Side-chain changes in a minibinder designed against DnaK

The target was a protein annotated as the molecular chaperone DnaK, or possibly one domain of it.

Target sequence: MADSDRVRELLHAEDAATRRLIATLSSDIKDLSAAREGDNSDDEHDPEGSTLAFERSQADTLLRQSEERLIAIAEAEQRLERGTFGICTLCGNPIPEVRLEIRPYAPTCVACAS

Starting binder sequence: SPKLREILLRILREFRFYVDDEEIDFLEDMFERVFEDDGNDEVFEEFLKEIEKIVENHPELRRFRKEVEEIMEDR

Folding the sequences together gives this model.
């Protein structure tokens, strides 16, 4: 069983790493949007424009995921203070330790996550 | 093997920054099946193939390529 101080340290480190990723992704999306604006070609066969759209879509996906992760981390901190950390919020069963070792902010067991 | 488990756990933690959560859910399920259930060789082999695919597809994860190759060779 993980020590609550150790879990708190993991959640804090996860929050910091996630915020750095959000900053990087936000900058990438801003740069990709600026490149698209300057490339206002009428050519329907613009492969560079298609590549930029794919890259922006990938960055958008990761950004959204990272923003949701910050929320999950904050909620996990609340569960830790409340004494319910490690209990699936949907079914009430213990969350497997391996899942929490990989993602300490996980609110549910794997079965409930789908 | 406790040493192998720790290596793979560390690798999965790093993957979370480069792949989406749905793929991590899949890898976590396979990790649990390998180390908590009977740990049959087919599941373990499939797990390593998925890890290798991710390492090859993400330049930031190439530092794990050597570790993954060593694990696969020992099998």
């Amino acid at each position: 069983m993980a020590d609550s101080d150790r879990v708190r340290e993991l959640l804090h480190a996860e929050d910091a790493a996630t915020r750095r990723l959000i900053a990087t992704l936000s900058s990438d999306i801003k740069d990709l949007s600026a490149a698209r604006e300057g490339d206002n070609s009428d050519d329907e066969h613009d492969p560079e424009g298609s590549t930029l759209a794919f890259e922006r879509s990938q960055a958008d996906t990761l950004l959204r995921q990272s923003e949701e992760r910050l929320i999950a981390i904050a909620e996990a901190e609340q569960r830790l203070e409340r004494g319910t950390f490690g209990i699936c919020t949907l079914c009430g069963n213990p969350i497997p330790e391996v899942r929490l070792e990989i993602r300490p902010y996980a609110p549910t067991c794997v079965a409930c996550a789908s | 093997s406790p040493k192998l488990r720790e290596i793979l756990l560390r690798i999965l933690r790093e993957f979370r920054f480069y792949v989406d959560d749905e793929e991590i859910d899949f890898l976590e399920d396979m990790f649990e099946r390998v180390f908590e259930d009977d740990g049959n060789d087919e599941v373990f082999e499939e797990f390593l193939k998925e890890i290798e695919k991710i390492v090859e597809n993400h330049p930031e994860l190439r530092r794990f390529r050597k570790e993954v190759e060593e694990i696969m060779e020992d099998r």

All structures and effects described here were computed, with each outcome decided by a model's assessment of the interface rather than by an experiment.

The first variant carried E32D, in the binder's second helix, and its predicted affinity was essentially unchanged. E32 had packed against P96 and V98 of the target, whereas the shorter aspartate only grazed V98. The lost packing apparently contributed little, and the starting design remained the parent.

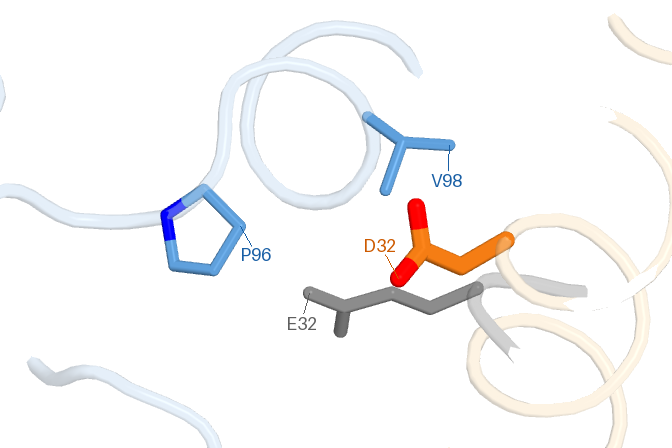
E32D near target P96 and V98, with the old side chain in gray, the new one in orange and the target's residues in blue. Dashes in these pictures mark polar contacts in a single prediction; only those that persist from model to model count as bonds in the text.

E32P, at the same position, was likewise neutral by the calculation. Proline lay against target V98 but no longer against P96. Elsewhere, binder F17 gained packing on target E14 and binder Y18 on target L21, while binder R16 moved away from the like charge of target R69. These adjustments brought no net advantage, and the change was not kept.

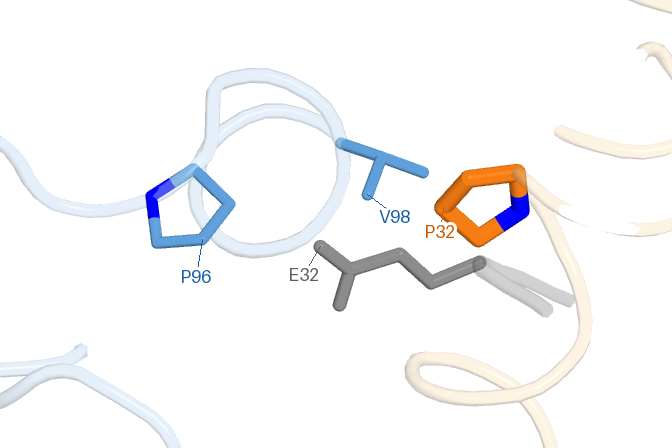
E32P beside target P96 and V98.

D20P, in the loop between the binder's first two helices, was predicted to boost binding. The aspartate had made only a glancing contact with target Q65, and the proline was similarly marginal against L62 and Q65, so direct contacts did not account for the gain. Because its ring restricts backbone rotation, proline may have held the loop in a shape suited to the target. This variant became the parent.

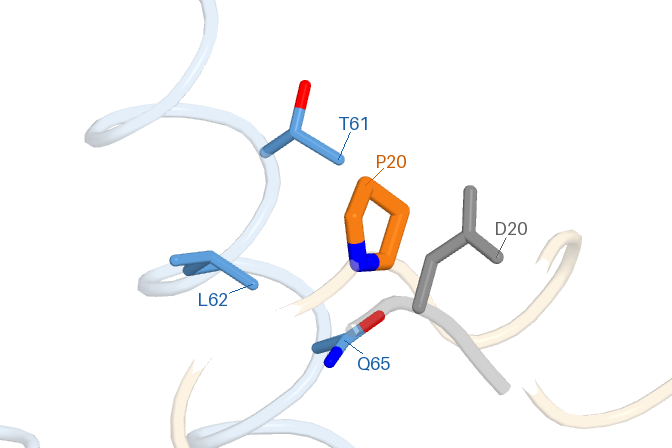
D20P with target T61, L62 and Q65.

The next variant combined R16F, at the end of the first helix, with D21L, at the start of the second, and predicted affinity increased. Binder R16 had formed a salt bridge with target E14 and hydrogen bonds to Y105 and the backbone of I102, but it had also lain close to the positive charge of R69. Phenylalanine gave up those side-chain bonds and the like-charge pairing, while preserving the packing on I102 and R103 and the hydrogen bond from the binder's backbone to R69. At binder position 21, leucine lost the aspartate's salt bridge with target R69 and its side-chain hydrogen bond to Q65, but retained both the backbone bond to Q65 and the packing against it.

Nearby, binder F17 gained packing on target T18 and R69, and binder Y18 on target L21, while binder I24 lost its contact with R103. Charged groups must shed water to enter an interface, and the old salt bridges may not have repaid that cost as well as nonpolar packing did. Neither change was tested alone, so the gain could be assigned only to the pair. Both were carried forward.

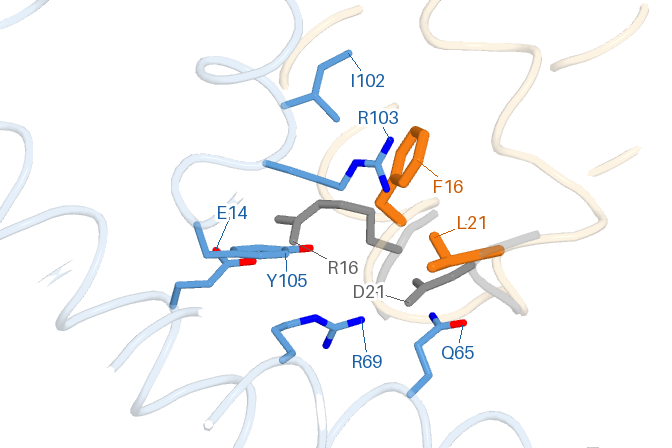
R16F and D21L among target E14, Q65, R69, I102, R103 and Y105.

F17L, at the end of the binder's first helix, was favored by the calculation. The phenylalanine had rested on target A17, T18, L21 and R69. Leucine packed on only A17 and L21, but its backbone now formed a hydrogen bond to R69. A plausible reading is that a side chain less bulky than the aromatic ring let the main chain settle against the arginine. The parent from here on included L17.

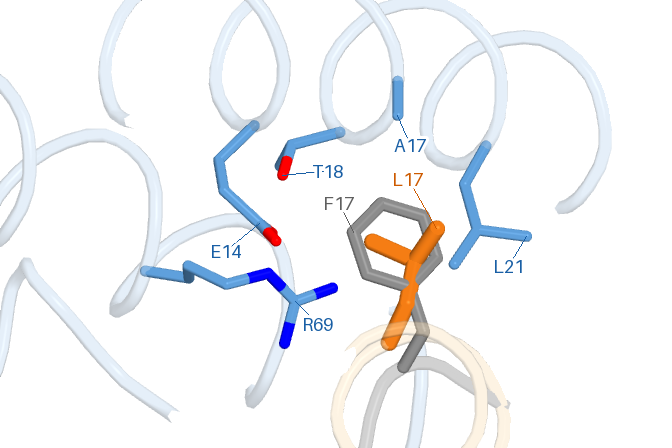
F17L facing target E14, A17, T18, L21 and R69.

With I24M, in the second helix, came a large predicted loss. Neither residue made a steady contact with the target, yet the backbone bond from binder L17 to target R69 disappeared, as did the salt bridge from binder D25 to R103 and the packing of binder E28 on I102. The effect was presumably indirect: branched isoleucine may have braced the binder's helices in a way that the longer, more flexible methionine could not. Isoleucine was retained.

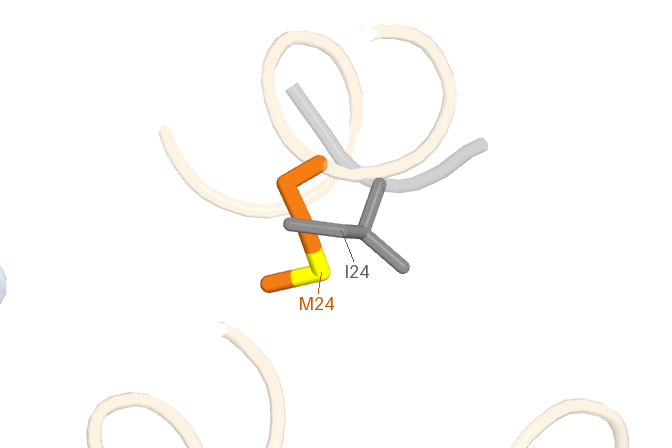
I24M, with no target residue close enough to be drawn.

D29E, farther along that helix, left the predicted affinity about where it was. Neither acid engaged the target steadily, and lengthening the side chain preserved its charge without adding an interaction. The parent stayed the same.

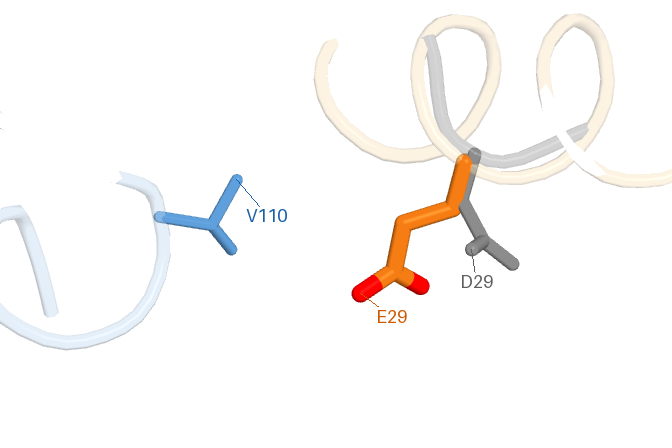
D29E and target V110.

The L12A variant, altered in the first helix, was inferior by the score. Alanine still touched target I102, as leucine had, but a methyl group offers much less nonpolar surface. Binder F35 gained packing on target V98, while the L17 backbone bond to R69, the D25 bridge to R103 and the E28 packing on I102 were all lost. The larger side chain probably helped to seat the binder around I102, and it was kept.

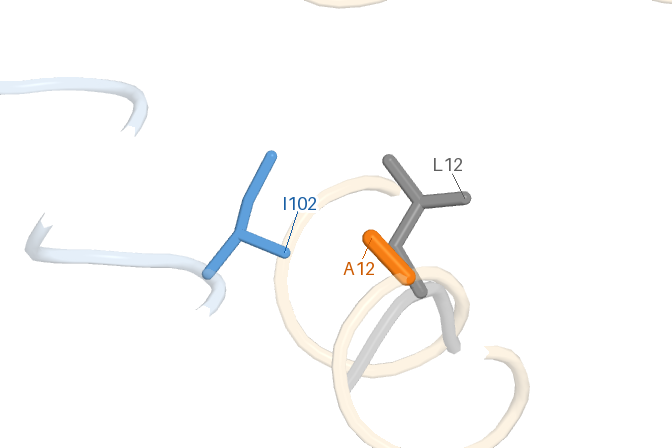
L12A against target I102.

E23K and E28N, introduced together in the second helix, were predicted to diminish binding sharply. Binder position 23 had no steady target contact as either glutamate or lysine. E28, by contrast, had packed on target R99 and I102 and formed salt bridges with R99 and R103, and the neutral asparagine kept only the contact with I102. Binder L17 also lost its backbone bond to R69, and binder P20 its packing on L62. The broken salt bridges were a likely cause, although this variant alone could not separate the two changes. Neither was adopted.

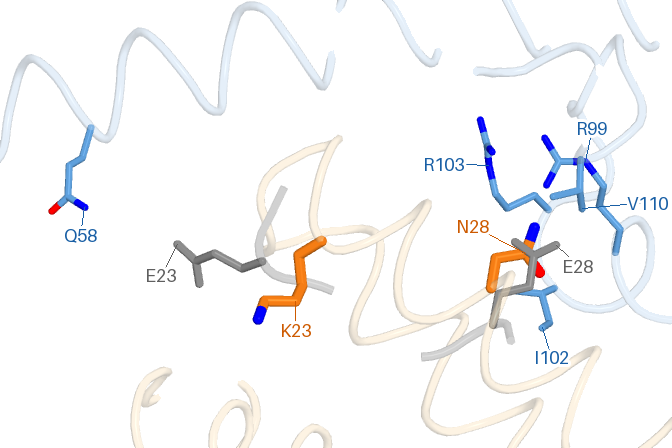
E23K and E28N with target Q58, R99, I102, R103 and V110.

E32I produced no appreciable predicted gain or loss. Isoleucine packed on target V98, just as glutamate did in the parent. Together with the aspartate and proline variants, this suggested that binder position 32 was indifferent to charge and gained nothing from a more hydrophobic side chain. E32 stayed in place.

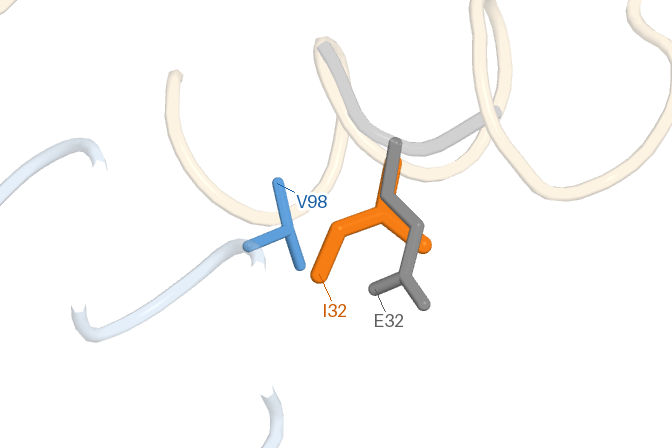
E32I next to target V98.

A variant pairing L17M with P20Y was disfavored by the calculation. Methionine reproduced the leucine's packing on target A17 and L21 and its backbone bond to R69. In the loop, tyrosine kept the contacts that proline had by then made with target T61 and L62, and added packing on Q58 and a hydrogen bond to its backbone. However, binder L9 lost contact with target I102, and binder D25 lost its bridge to R103. Removing the proline's restraint may have cost more than the new contacts returned, but a contribution from methionine could not be excluded. Both changes were discarded.

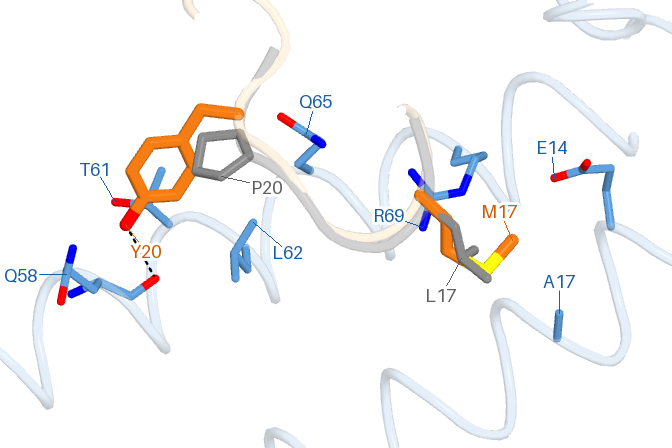
L17M and P20Y with target E14, A17, Q58, T61, L62, Q65 and R69.

Reversing a charge with E28R caused a steep decrease in predicted affinity. The glutamate's salt bridges with target R99 and R103 were gone, and the binder shifted its pose. The new arginine paired with target E14, hydrogen bonded to Y105 and packed on I102, R103 and Y105, but it also lay near the like charge of R69. Binder D25 and D29 found salt bridges with R69 and R103, respectively, and binder L21 met target L21. Meanwhile, binder R13 lost its hydrogen bond to the backbone of E101 and its packing on I102, and binder F16 lost its backbone bond to R69. Repulsion from the target's arginines probably displaced the binder, and the new contacts did not compensate. The parent was unchanged.

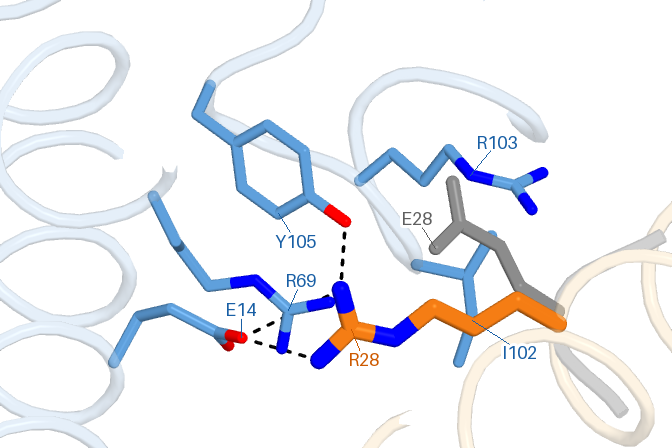
E28R with target E14, R69, I102, R103 and Y105, the old binder laid onto the new pose.

Made on its own, E28N gave a predicted loss. Asparagine packed on target R99 but lacked the glutamate's salt bridges and its contact with I102, which supported the inference that this site needed a negative charge with sufficient reach. The loss was smaller than when E23K accompanied it, so the lysine appeared to have done additional harm despite having no steady target contact. E28 was retained.

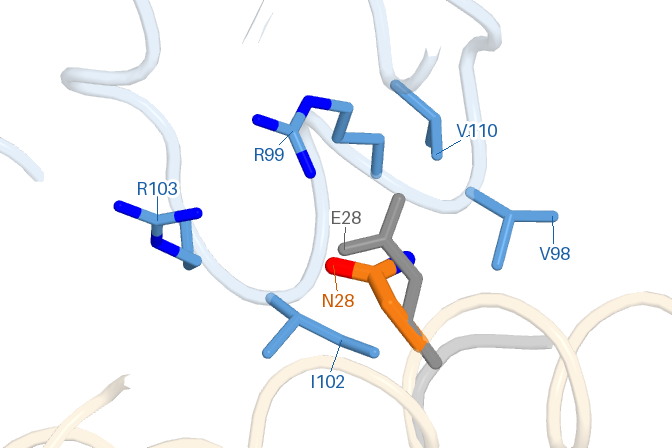
E28N near target V98, R99, I102, R103 and V110.

L17K was about equal to the parent by the score. Lysine gave up the leucine's packing on target L21 and the backbone bond to R69, but formed a salt bridge with E14 and packed on A17 and R69. Binder L9 also lost its contact with I102. The new ion pair may have offset these losses, indicating that a nonaromatic side chain could occupy this site in more than one way. Leucine remained in the parent.

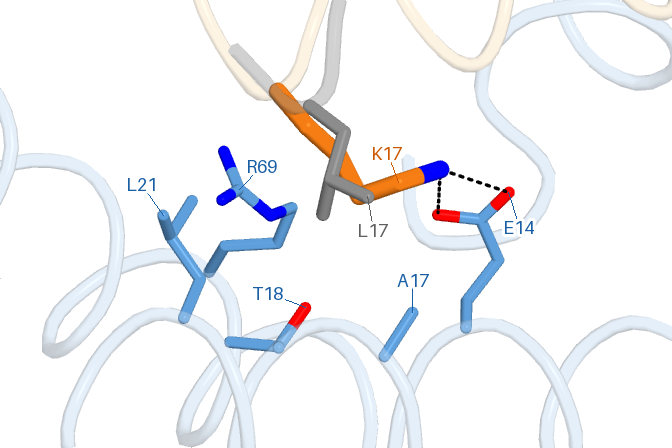
L17K among target E14, A17, T18, L21 and R69.

Shortening an acid in the first helix with E6D made no clear difference to predicted binding. Binder E6 had only brushed target R6, and aspartate made no steady contact at all. So marginal an interaction seemed dispensable, and the change was not kept.

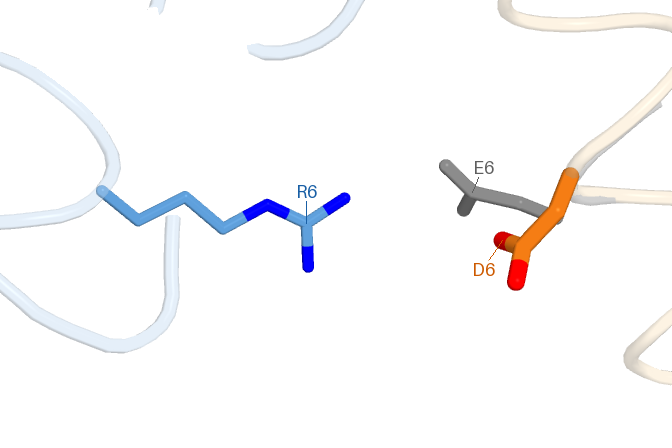
E6D opposite target R6.

L21P, at the start of the second helix, was superior by the score. The binder's leucine had packed on target Q65 and bonded to it through the backbone, whereas proline made only light contact with Q65 and R103. Binder V19 also lost its backbone bond to Q65, and binder P20 its packing on L62. The contacts therefore did not explain the gain. Proline is often well accommodated at the beginning of a helix, and next to P20 it may have further fixed the turn. The change was kept.

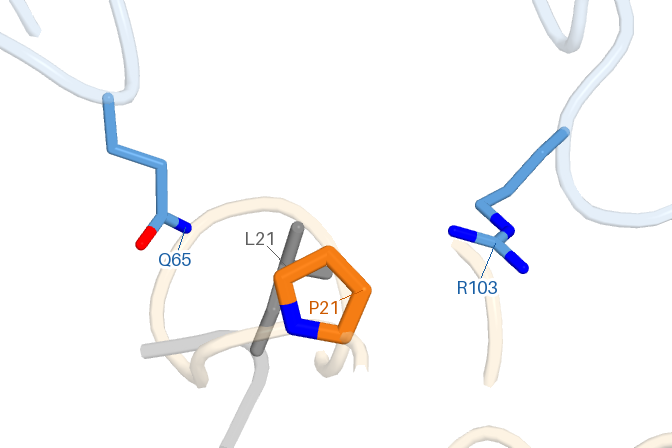
L21P with target Q65 and R103.

This variant was the best design overall. It differed from the start by R16F, F17L, D20P and D21P, its predicted binding was far stronger, and its interface was modelled with confidence.

Final binder sequence: SPKLREILLRILREFFLYVPPEEIDFLEDMFERVFEDDGNDEVFEEFLKEIEKIVENHPELRRFRKEVEEIMEDR

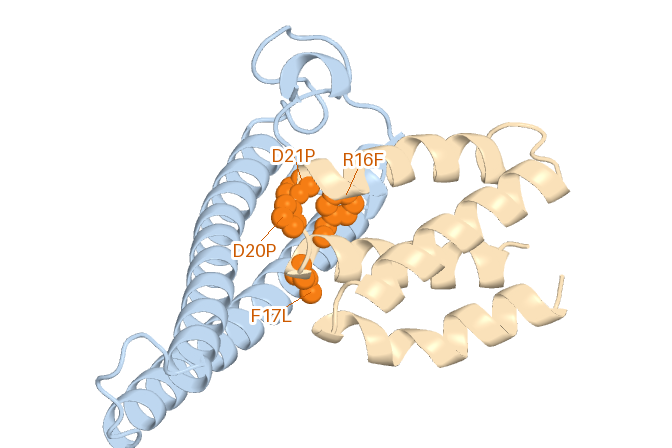
The final complex, with the target in pale blue, the binder in pale orange and the side chains that differ from the start as orange spheres.

Taken together, the predictions favored a binder that surrounded target I102 with nonpolar surface and answered the neighboring arginines with an acid. Binder L9, L12, R13, F16 and E28 all packed on I102 in the final model. Position 12 was better served by leucine than by alanine, and position 28 by a glutamate able to reach target R99 and R103. Phenylalanine at 16, favored as part of a pair of changes, and leucine or lysine at 17 suited the region around target R69. Binder R5 and R13 bonded to target E101, Y18 packed on target L21, and F31 on V98, although none of these binder positions was varied.

The calculations also favored prolines at binder positions 20 and 21 and isoleucine at 24, probably for their effect on the binder's shape, while positions 6, 29 and 32 tolerated the substitutions tried. They argued against neutralizing or reversing the charge of E28, trimming L12 to alanine, replacing I24 with methionine and, less directly, placing lysine at 23. Additional contacts did not in themselves raise predicted affinity, particularly when they came with a disturbance of the packing around target I102.